# Nanobody substitutions against a halobacterial plasmid stabilization system protein

The target was a plasmid stabilization system protein from Halobacteria.

Target sequence: MPSSDDWTWAFTSQAADQFENLDAHVQDRIVSKLDEVVGSEWRDPDDFLEPLTGGPFSKLRVGQYRLACVLDRESSVLEVHRIEHRSGAYTADD

Starting nanobody, numbered sequentially along the chain: EVQLVESGGGLVQPGGSLTLSCAASGFTFSASFMAWYRQAPGKKRELVAGVLASGLKDYMDSVKGRFTISRDNAKNSVYLQMNSLRAEDTAVYYCAALDEKRLWSREYYWGQGTLVTVSS

Structure prediction before any mutation:
């Protein structure tokens, strides 16, 4: 009884840049988690996400990293907008 | 200084149309989530429509098909086209901005609001 709604995921330009700067093992974990979220037979992608109050963003946790995501239900895409280390408030400062 | 200045509110009959505009300054507009929120008396402020820096749009269910959000990065402006207006759309509408580079802080900037009244 797999889901027939062909969910996919994609990075924004910002998230792709952040992804490319990560160590390969972190990249692998993130891709694996994203594939699980969009490919789960028994769970909607919403079930993996924690909504951030007051806006369209949700959080997806992958180890010590957090991904800010938006579900585009019209196109069935999980859009990843940012990838940051959980304590990364200090490293996110420009 | 960040500024968000709404305009276009007013009195309109049910079924009518109205366009809200928001002129923004003092922050990196093209990198920000831009949105319209509304607050009716005695109710919580709610997200009506938003447009991400990527261009992805999001609407609350009750306005889908009736409202259209758009942004113009060259003019640092965001717009809300409101069609088929109903009495329940009566509220103060606020332009809001969130810098997506700092989205985890959830430090929104807010305009002063523009009143929309839908009444026969």
């Amino acid at each position: 009884m797999p889901s027939s709604d062909d969910w996919t995921w994609a990075f924004t330009s910002q998230a792709a840049d952040q992804f490319e700067n990560l160590d390969a093992h972190v990249q692998d974990r993130i891709v694996s988690k994203l594939d699980e979220v969009v490919g789960s037979e028994w769970r909607d992608p919403d079930d993996f996400l924690e909504p951030l109050t007051g806006g369209p963003f949700s959080k997806l946790r992958v180890g010590q990293y957090r991904l800010a995501c938006v579900l585009d239900r019209e196109s069935s895409v999980l859009e990843v907008h940012r990838i940051e280390h959980r304590s990364g408030a200090y490293t996110a400062d420009d | 200084e960040v500024q968000l200045v709404e305009s276009g509110g007013g009195l309109v009959q049910p079924g009518g149309s109205l366009t809200l505009s928001c002129a923004a300054s003092g922050f990196t507009f093209s990198a920000s989530f831009m949105a319209w929120y509304r607050q009716a008396p005695g109710k919580k402020r709610e997200l009506v429509a938003g447009v991400l820096a990527s261009g992805l749009k999001d609407y609350m269910d009750s306005v889908k098909g009736r409202f259209t959000i758009s942004r113009d990065n060259a003019k640092n402006s965001v717009y809300l086209q409101m069609n088929s207006l109903r009495a329940e759309d009566t509220a103060v509408y606020y332009c809001a901005a969130l810098d997506e580079k700092r989205l985890w802080s959830r430090e929104y900037y807010w305009g002063q609001g523009t009143l929309v009244t839908v009444s026969s």

All structures and binding outcomes described here were computed, not measured.

## W to D at position 104

The first candidate changed W to D at position 104, in the binder's CDR3 loop, and ranked far worse than the starting template. The tryptophan had packed against target L52, K59, R66, L67 and A68 and hydrogen-bonded to target E84. With aspartate, no reliable complex emerged. A short carboxylate probably could not cover that surface, and it lacked the indole NH donor.

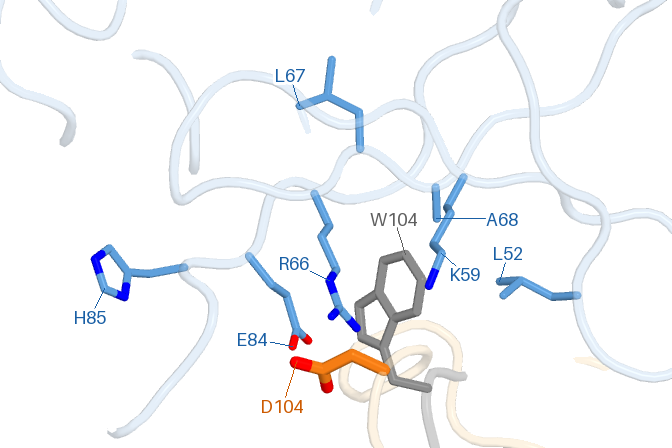
W to D at position 104, with the old side chain gray, the new one orange and target residues, including K59, R66 and E84, blue. Only one of the repeated predictions is pictured each time, with dashes for its possible hydrogen bonds; the description keeps to bonds found in a majority of the models.

## W to I at position 104

Substituting W to I at position 104 put the candidate far behind in the prediction. Its placement on the target was uncertain. Isoleucine kept the position hydrophobic, which suggested that hydrophobicity alone could not replace a broad, flat ring able to donate a hydrogen bond.

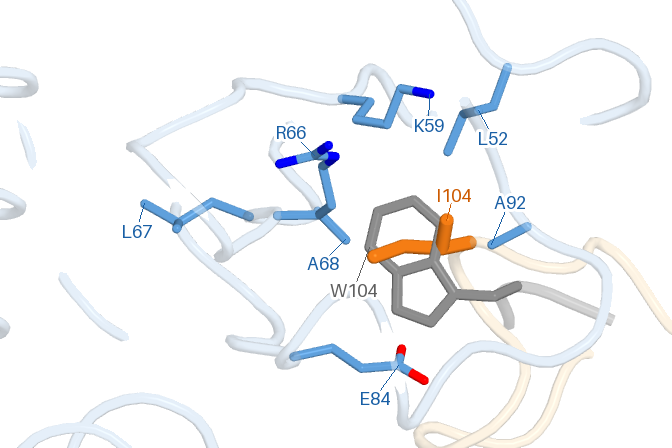
W to I at position 104, beside target L52, L67, A68 and E84.

## L to M at position 103 and W to Y at position 104

Combining L to M at position 103 with W to Y at position 104 sharply decreased predicted affinity. Binder L103 had rested against target F57, A68 and R82, but this candidate had no dependable binding mode. Tyrosine may have been an inadequate stand-in for the larger indole, although its effect could not be separated from methionine's.

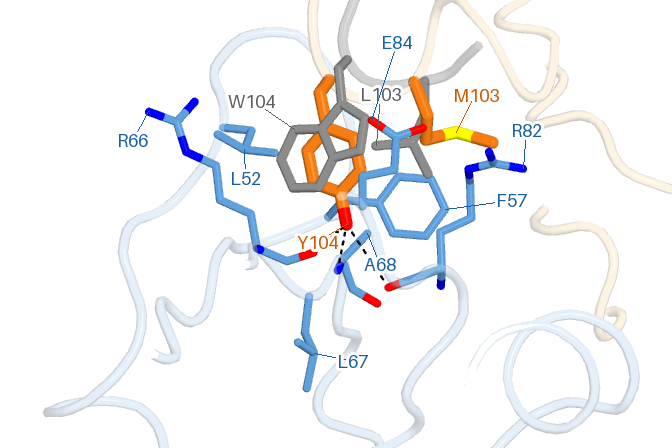
L to M at position 103 and W to Y at position 104, near target F57, A68, R82 and E84.

## L to V at position 98 and W to D at position 104

A candidate carrying L to V at position 98 and W to D at position 104 ranked far worse. Binder L98, also in CDR3, had only grazed target F57, and the new complex could not be modelled with confidence. The aspartate had been very costly alone, so this said little about valine.

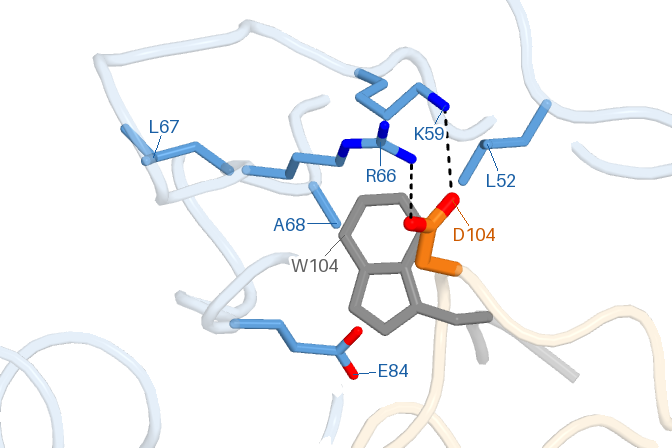
W to D at position 104, with target L52, K59, R66 and E84.

## W to S at position 104

The substitution W to S at position 104 was predicted to be strongly deleterious. No trustworthy pose was found. Serine offered a hydrogen-bond donor, but presumably had too little reach or surface to replace the ring.

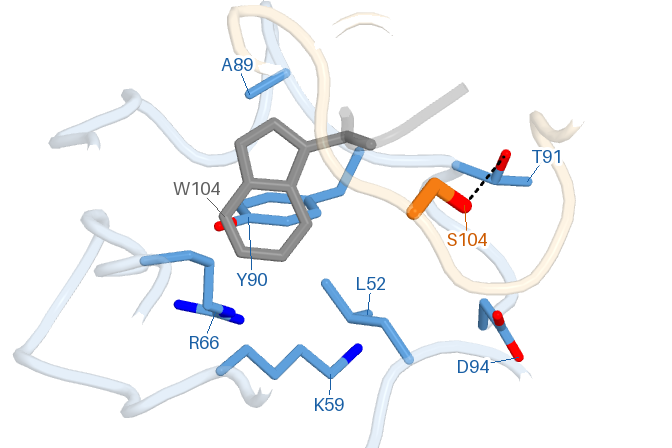
W to S at position 104, with target residues including L52, K59, R66 and Y90.

## W to E at position 104

With W to E at position 104, the candidate was predicted to bind more weakly. The penalty was smaller than for aspartate, but the pose was again unreliable, so contacts could not explain the difference. Target K59 and R66 might seem to invite an acid, yet neither acid matched tryptophan, and the starting design remained the template.

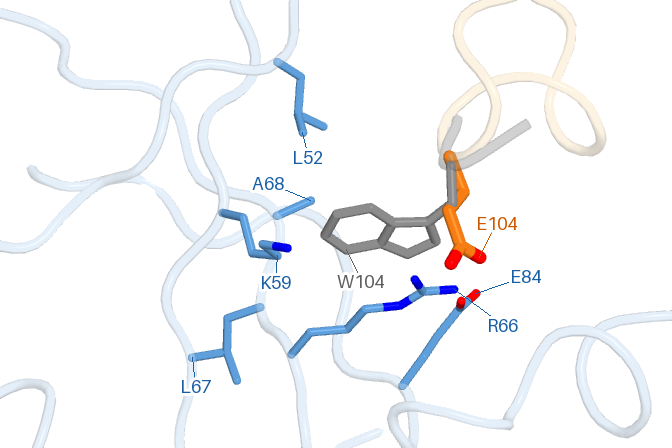
W to E at position 104, laid onto the template's pose beside target K59, R66 and E84.

## L to V at position 103

Changing L to V at position 103 greatly increased predicted affinity, and this candidate became the template. Leucine had contacted target F57, A68 and R82, whereas valine kept only F57. Nearby, binder E100 gained a hydrogen bond to target Q14. The shorter, β-branched side chain may have let CDR3 settle more favorably despite touching less of the target itself.

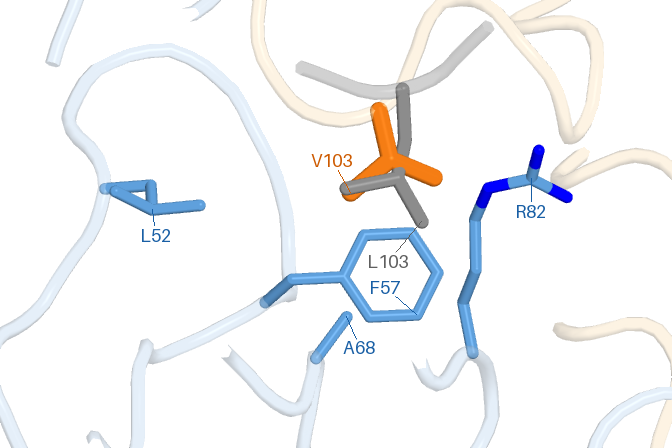
L to V at position 103, near target F57, A68 and R82.

## S to P at position 54

In CDR2, S to P at position 54 came out far behind the new template in the prediction. Serine had hydrogen-bonded to target E79, while proline made no consistent contact. Binder F33 and L56 gained packing against target G55 and V70, respectively, but binder E100 lost its hydrogen bond to target Q14. Both the missing hydroxyl and proline's constrained backbone could have contributed.

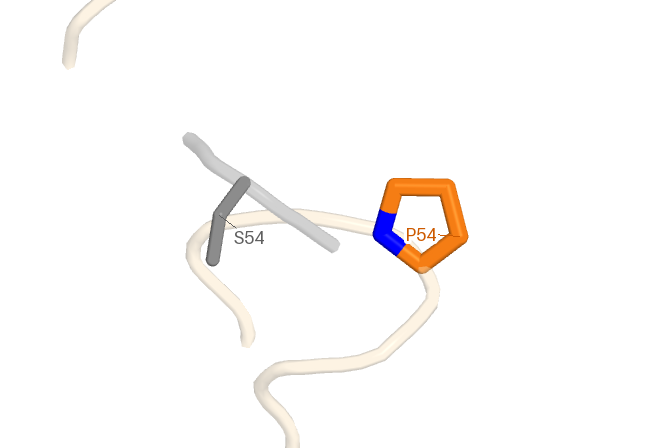
S to P at position 54, with the old binder laid onto the new pose and no target residue close enough to draw.

## D to K at position 58 and E to D at position 100

Together, D to K at position 58 and E to D at position 100 ranked better, and both entered the template. In CDR2, lysine reached target P56, where aspartate had made no lasting contact. In CDR3, the shorter acid kept the salt bridge to target R82 but gave up its contacts with target Q14. Binder L56 also gained packing against target E79. Neither substitution could be credited alone.

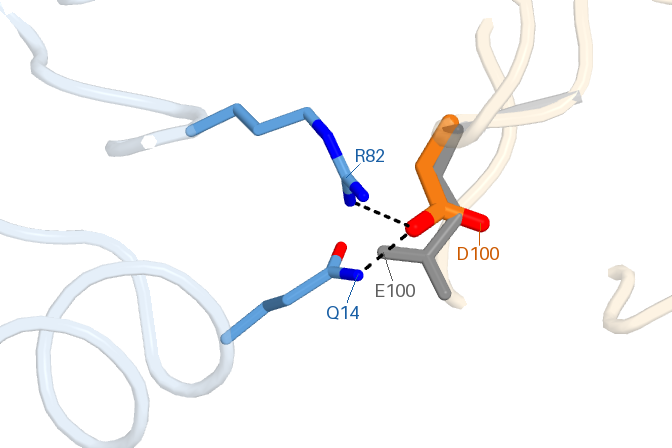
E to D at position 100, with target Q14 and R82.

## L to D at position 52 and D to E at position 100

Predicted affinity decreased steeply with L to D at position 52 and D to E at position 100. The binder's L52, in CDR2, had lain against target P56, F57, V70 and H81, and its D100 had paired with target R82. The candidate could not be placed reliably. Since glutamate had formed that salt bridge before, a charge on the largely nonpolar patch seemed the likelier cause.

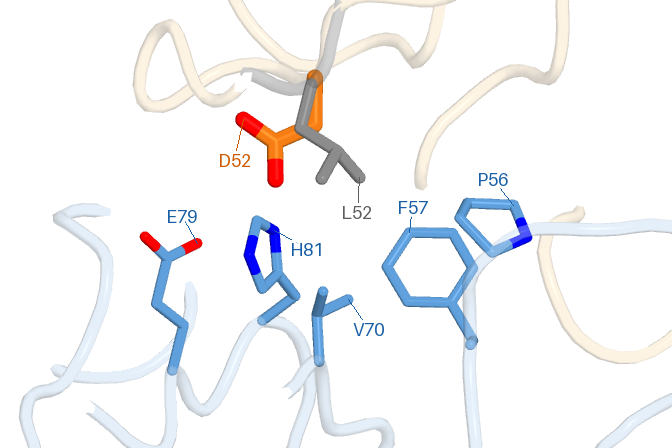
L to D at position 52, laid onto the template's pose near target P56, F57, V70 and H81.

## D to E at position 100 and W to S at position 104

Pairing D to E at position 100 with W to S at position 104 gave a candidate predicted to bind much more weakly. Its pose was too uncertain to show whether the salt bridge to target R82 survived. Serine alone had already fared badly, pointing to the lost tryptophan contacts.

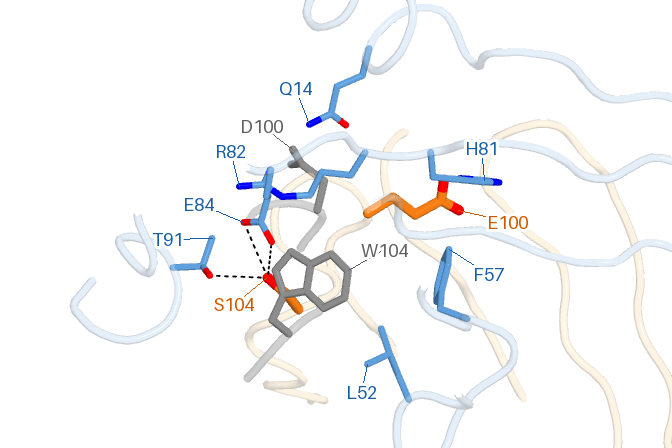
D to E at position 100 and W to S at position 104, with target Q14, F57, R82 and E84.

## S to F at position 54

The candidate with S to F at position 54 ranked far worse. Phenylalanine spread across target A10, F11, T12 and E79, but serine's hydrogen bond to E79 disappeared, as did the packing of binder L56 on that residue. The added surface apparently did not make up for losing a small polar partner.

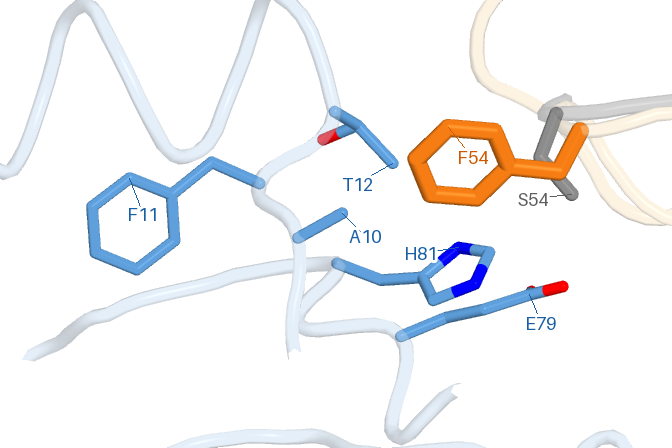
S to F at position 54, beside target A10, F11, T12 and E79.

## R to T at position 106

In CDR3, R to T at position 106 was predicted to be beneficial and was carried into the template. Arginine had leaned on target L52. Threonine instead packed against target T53 and G54 and hydrogen-bonded to the T53 backbone. Binder F33 also gained contact with target F57, and binder W104 with target R82. A compact polar residue probably fitted this glycine-rich loop more closely.

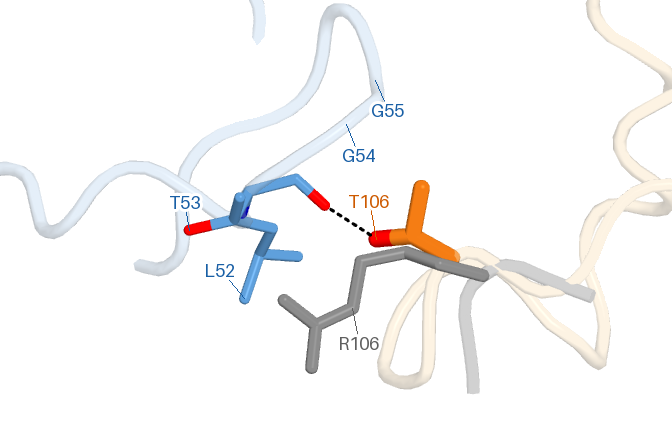
R to T at position 106, along target L52, T53, G54 and G55.

## D to E at position 100 and T to E at position 106

Introducing D to E at position 100 and T to E at position 106 left the candidate far behind in the prediction. Binder E100 kept the salt bridge to target R82 but merely touched target Q14, to which D100 hydrogen-bonded in this template. Binder E106 contacted target L52 and G54 and hydrogen-bonded to the target backbone at T53 and G54, while binder K58 gained a bond to the backbone of target L71. However, binder F33 lost target F57, and binder W104 lost target R82. Those losses may have outweighed the new bonds, though neither substitution was isolated.

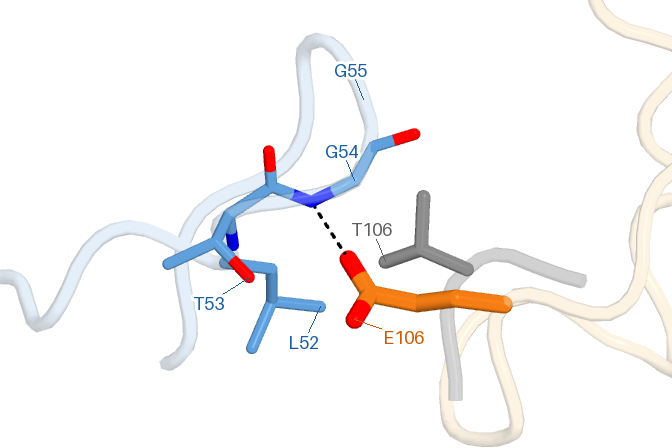
T to E at position 106, along target L52, T53, G54 and G55.

## L to H at position 56

The CDR2 substitution L to H at position 56 decreased predicted affinity. Histidine preserved leucine's packing against target D72 and added a hydrogen bond to it, while binder W104 lost contact with target R82. The new bond perhaps failed to repay the cost of stripping water from two polar groups.

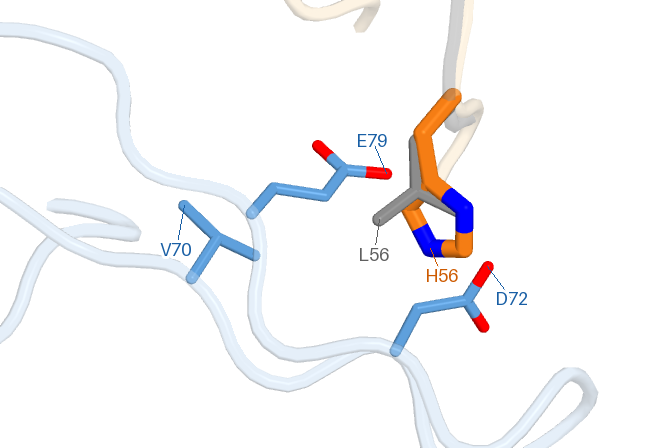
L to H at position 56, near target V70, D72 and E79.

## S to I at position 54

With S to I at position 54, the candidate was predicted to bind far more weakly. Isoleucine touched target T12 and E79 but made no hydrogen bond. Like proline and phenylalanine, it was larger than serine and lacked a hydroxyl, suggesting that this site favored a small donor.

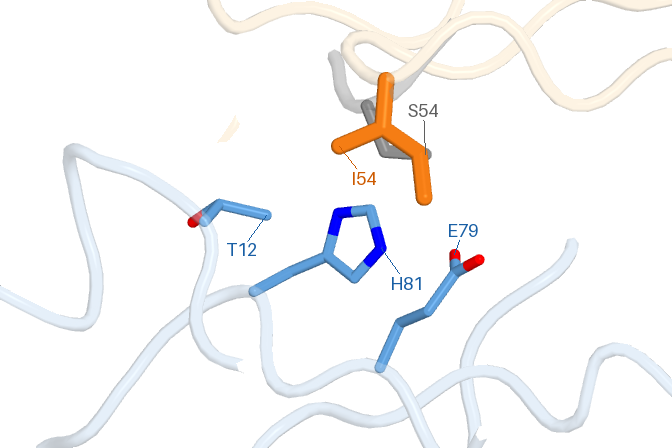
S to I at position 54, beside target T12, E79 and H81.

## A to N at position 53

Changing A to N at position 53, in CDR2, was predicted to be strongly deleterious. Alanine had only brushed target H81, and asparagine hydrogen-bonded to it. Yet binder F33 and W104 lost their respective contacts with target F57 and R82. The larger side chain may have nudged the binder out of its closer fit.

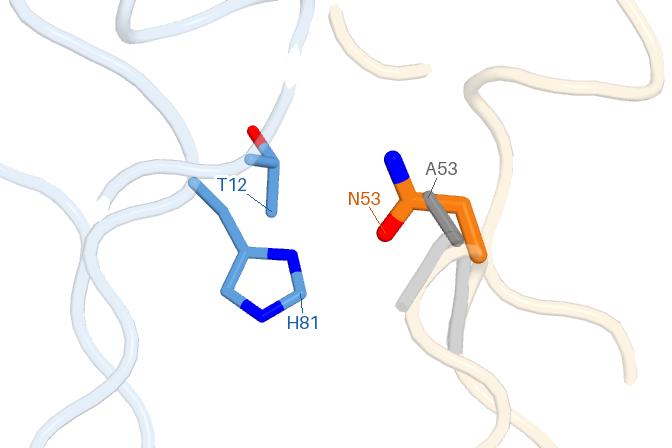
A to N at position 53, with target T12 and H81.

## The overall best design

The best design ranked far better than the start and had a confidently predicted interface. It carried D to K at position 58, E to D at position 100, L to V at position 103 and R to T at position 106.

Final sequence: EVQLVESGGGLVQPGGSLTLSCAASGFTFSASFMAWYRQAPGKKRELVAGVLASGLKKYMDSVKGRFTISRDNAKNSVYLQMNSLRAEDTAVYYCAALDDKRVWSTEYYWGQGTLVTVSS

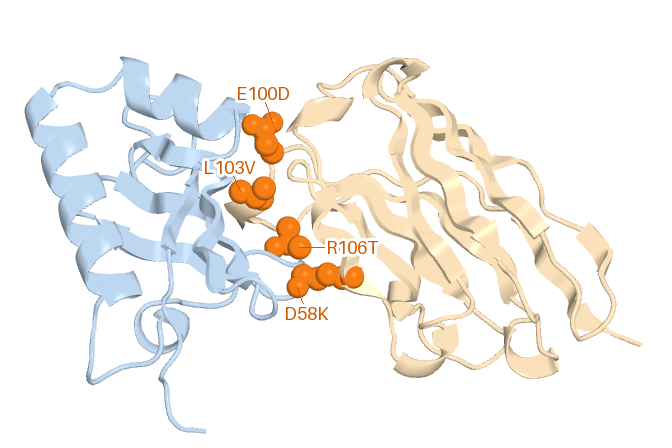
The final complex, with the target pale blue, the binder pale orange and the side chains that differ from the start as orange spheres.

## What the predictions favored

In CDR3, the predictions favored tryptophan at position 104, spanning target L52, K59, R66, L67, A68 and R82 and hydrogen-bonding to target E84. Around it they preferred compact residues: valine at 103 against target F57, and threonine at 106 against the target backbone at T53, next to the bond from binder Y108 to target G54. An acid at 100 paired with target R82, although the benefit of aspartate there was never separated from that of lysine at 58.

Target P56 and F57 were covered by the binder's nonpolar F33 and L52. Elsewhere in CDR2, the predictions favored a small alanine at 53, a serine hydroxyl at 54 for target E79, and leucine over histidine at 56.

They disfavored replacing binder W104, enlarging positions 53 or 54 and, less certainly, placing a charge at 52. Extra hydrogen bonds did not improve predicted binding when packing was lost elsewhere in the interface.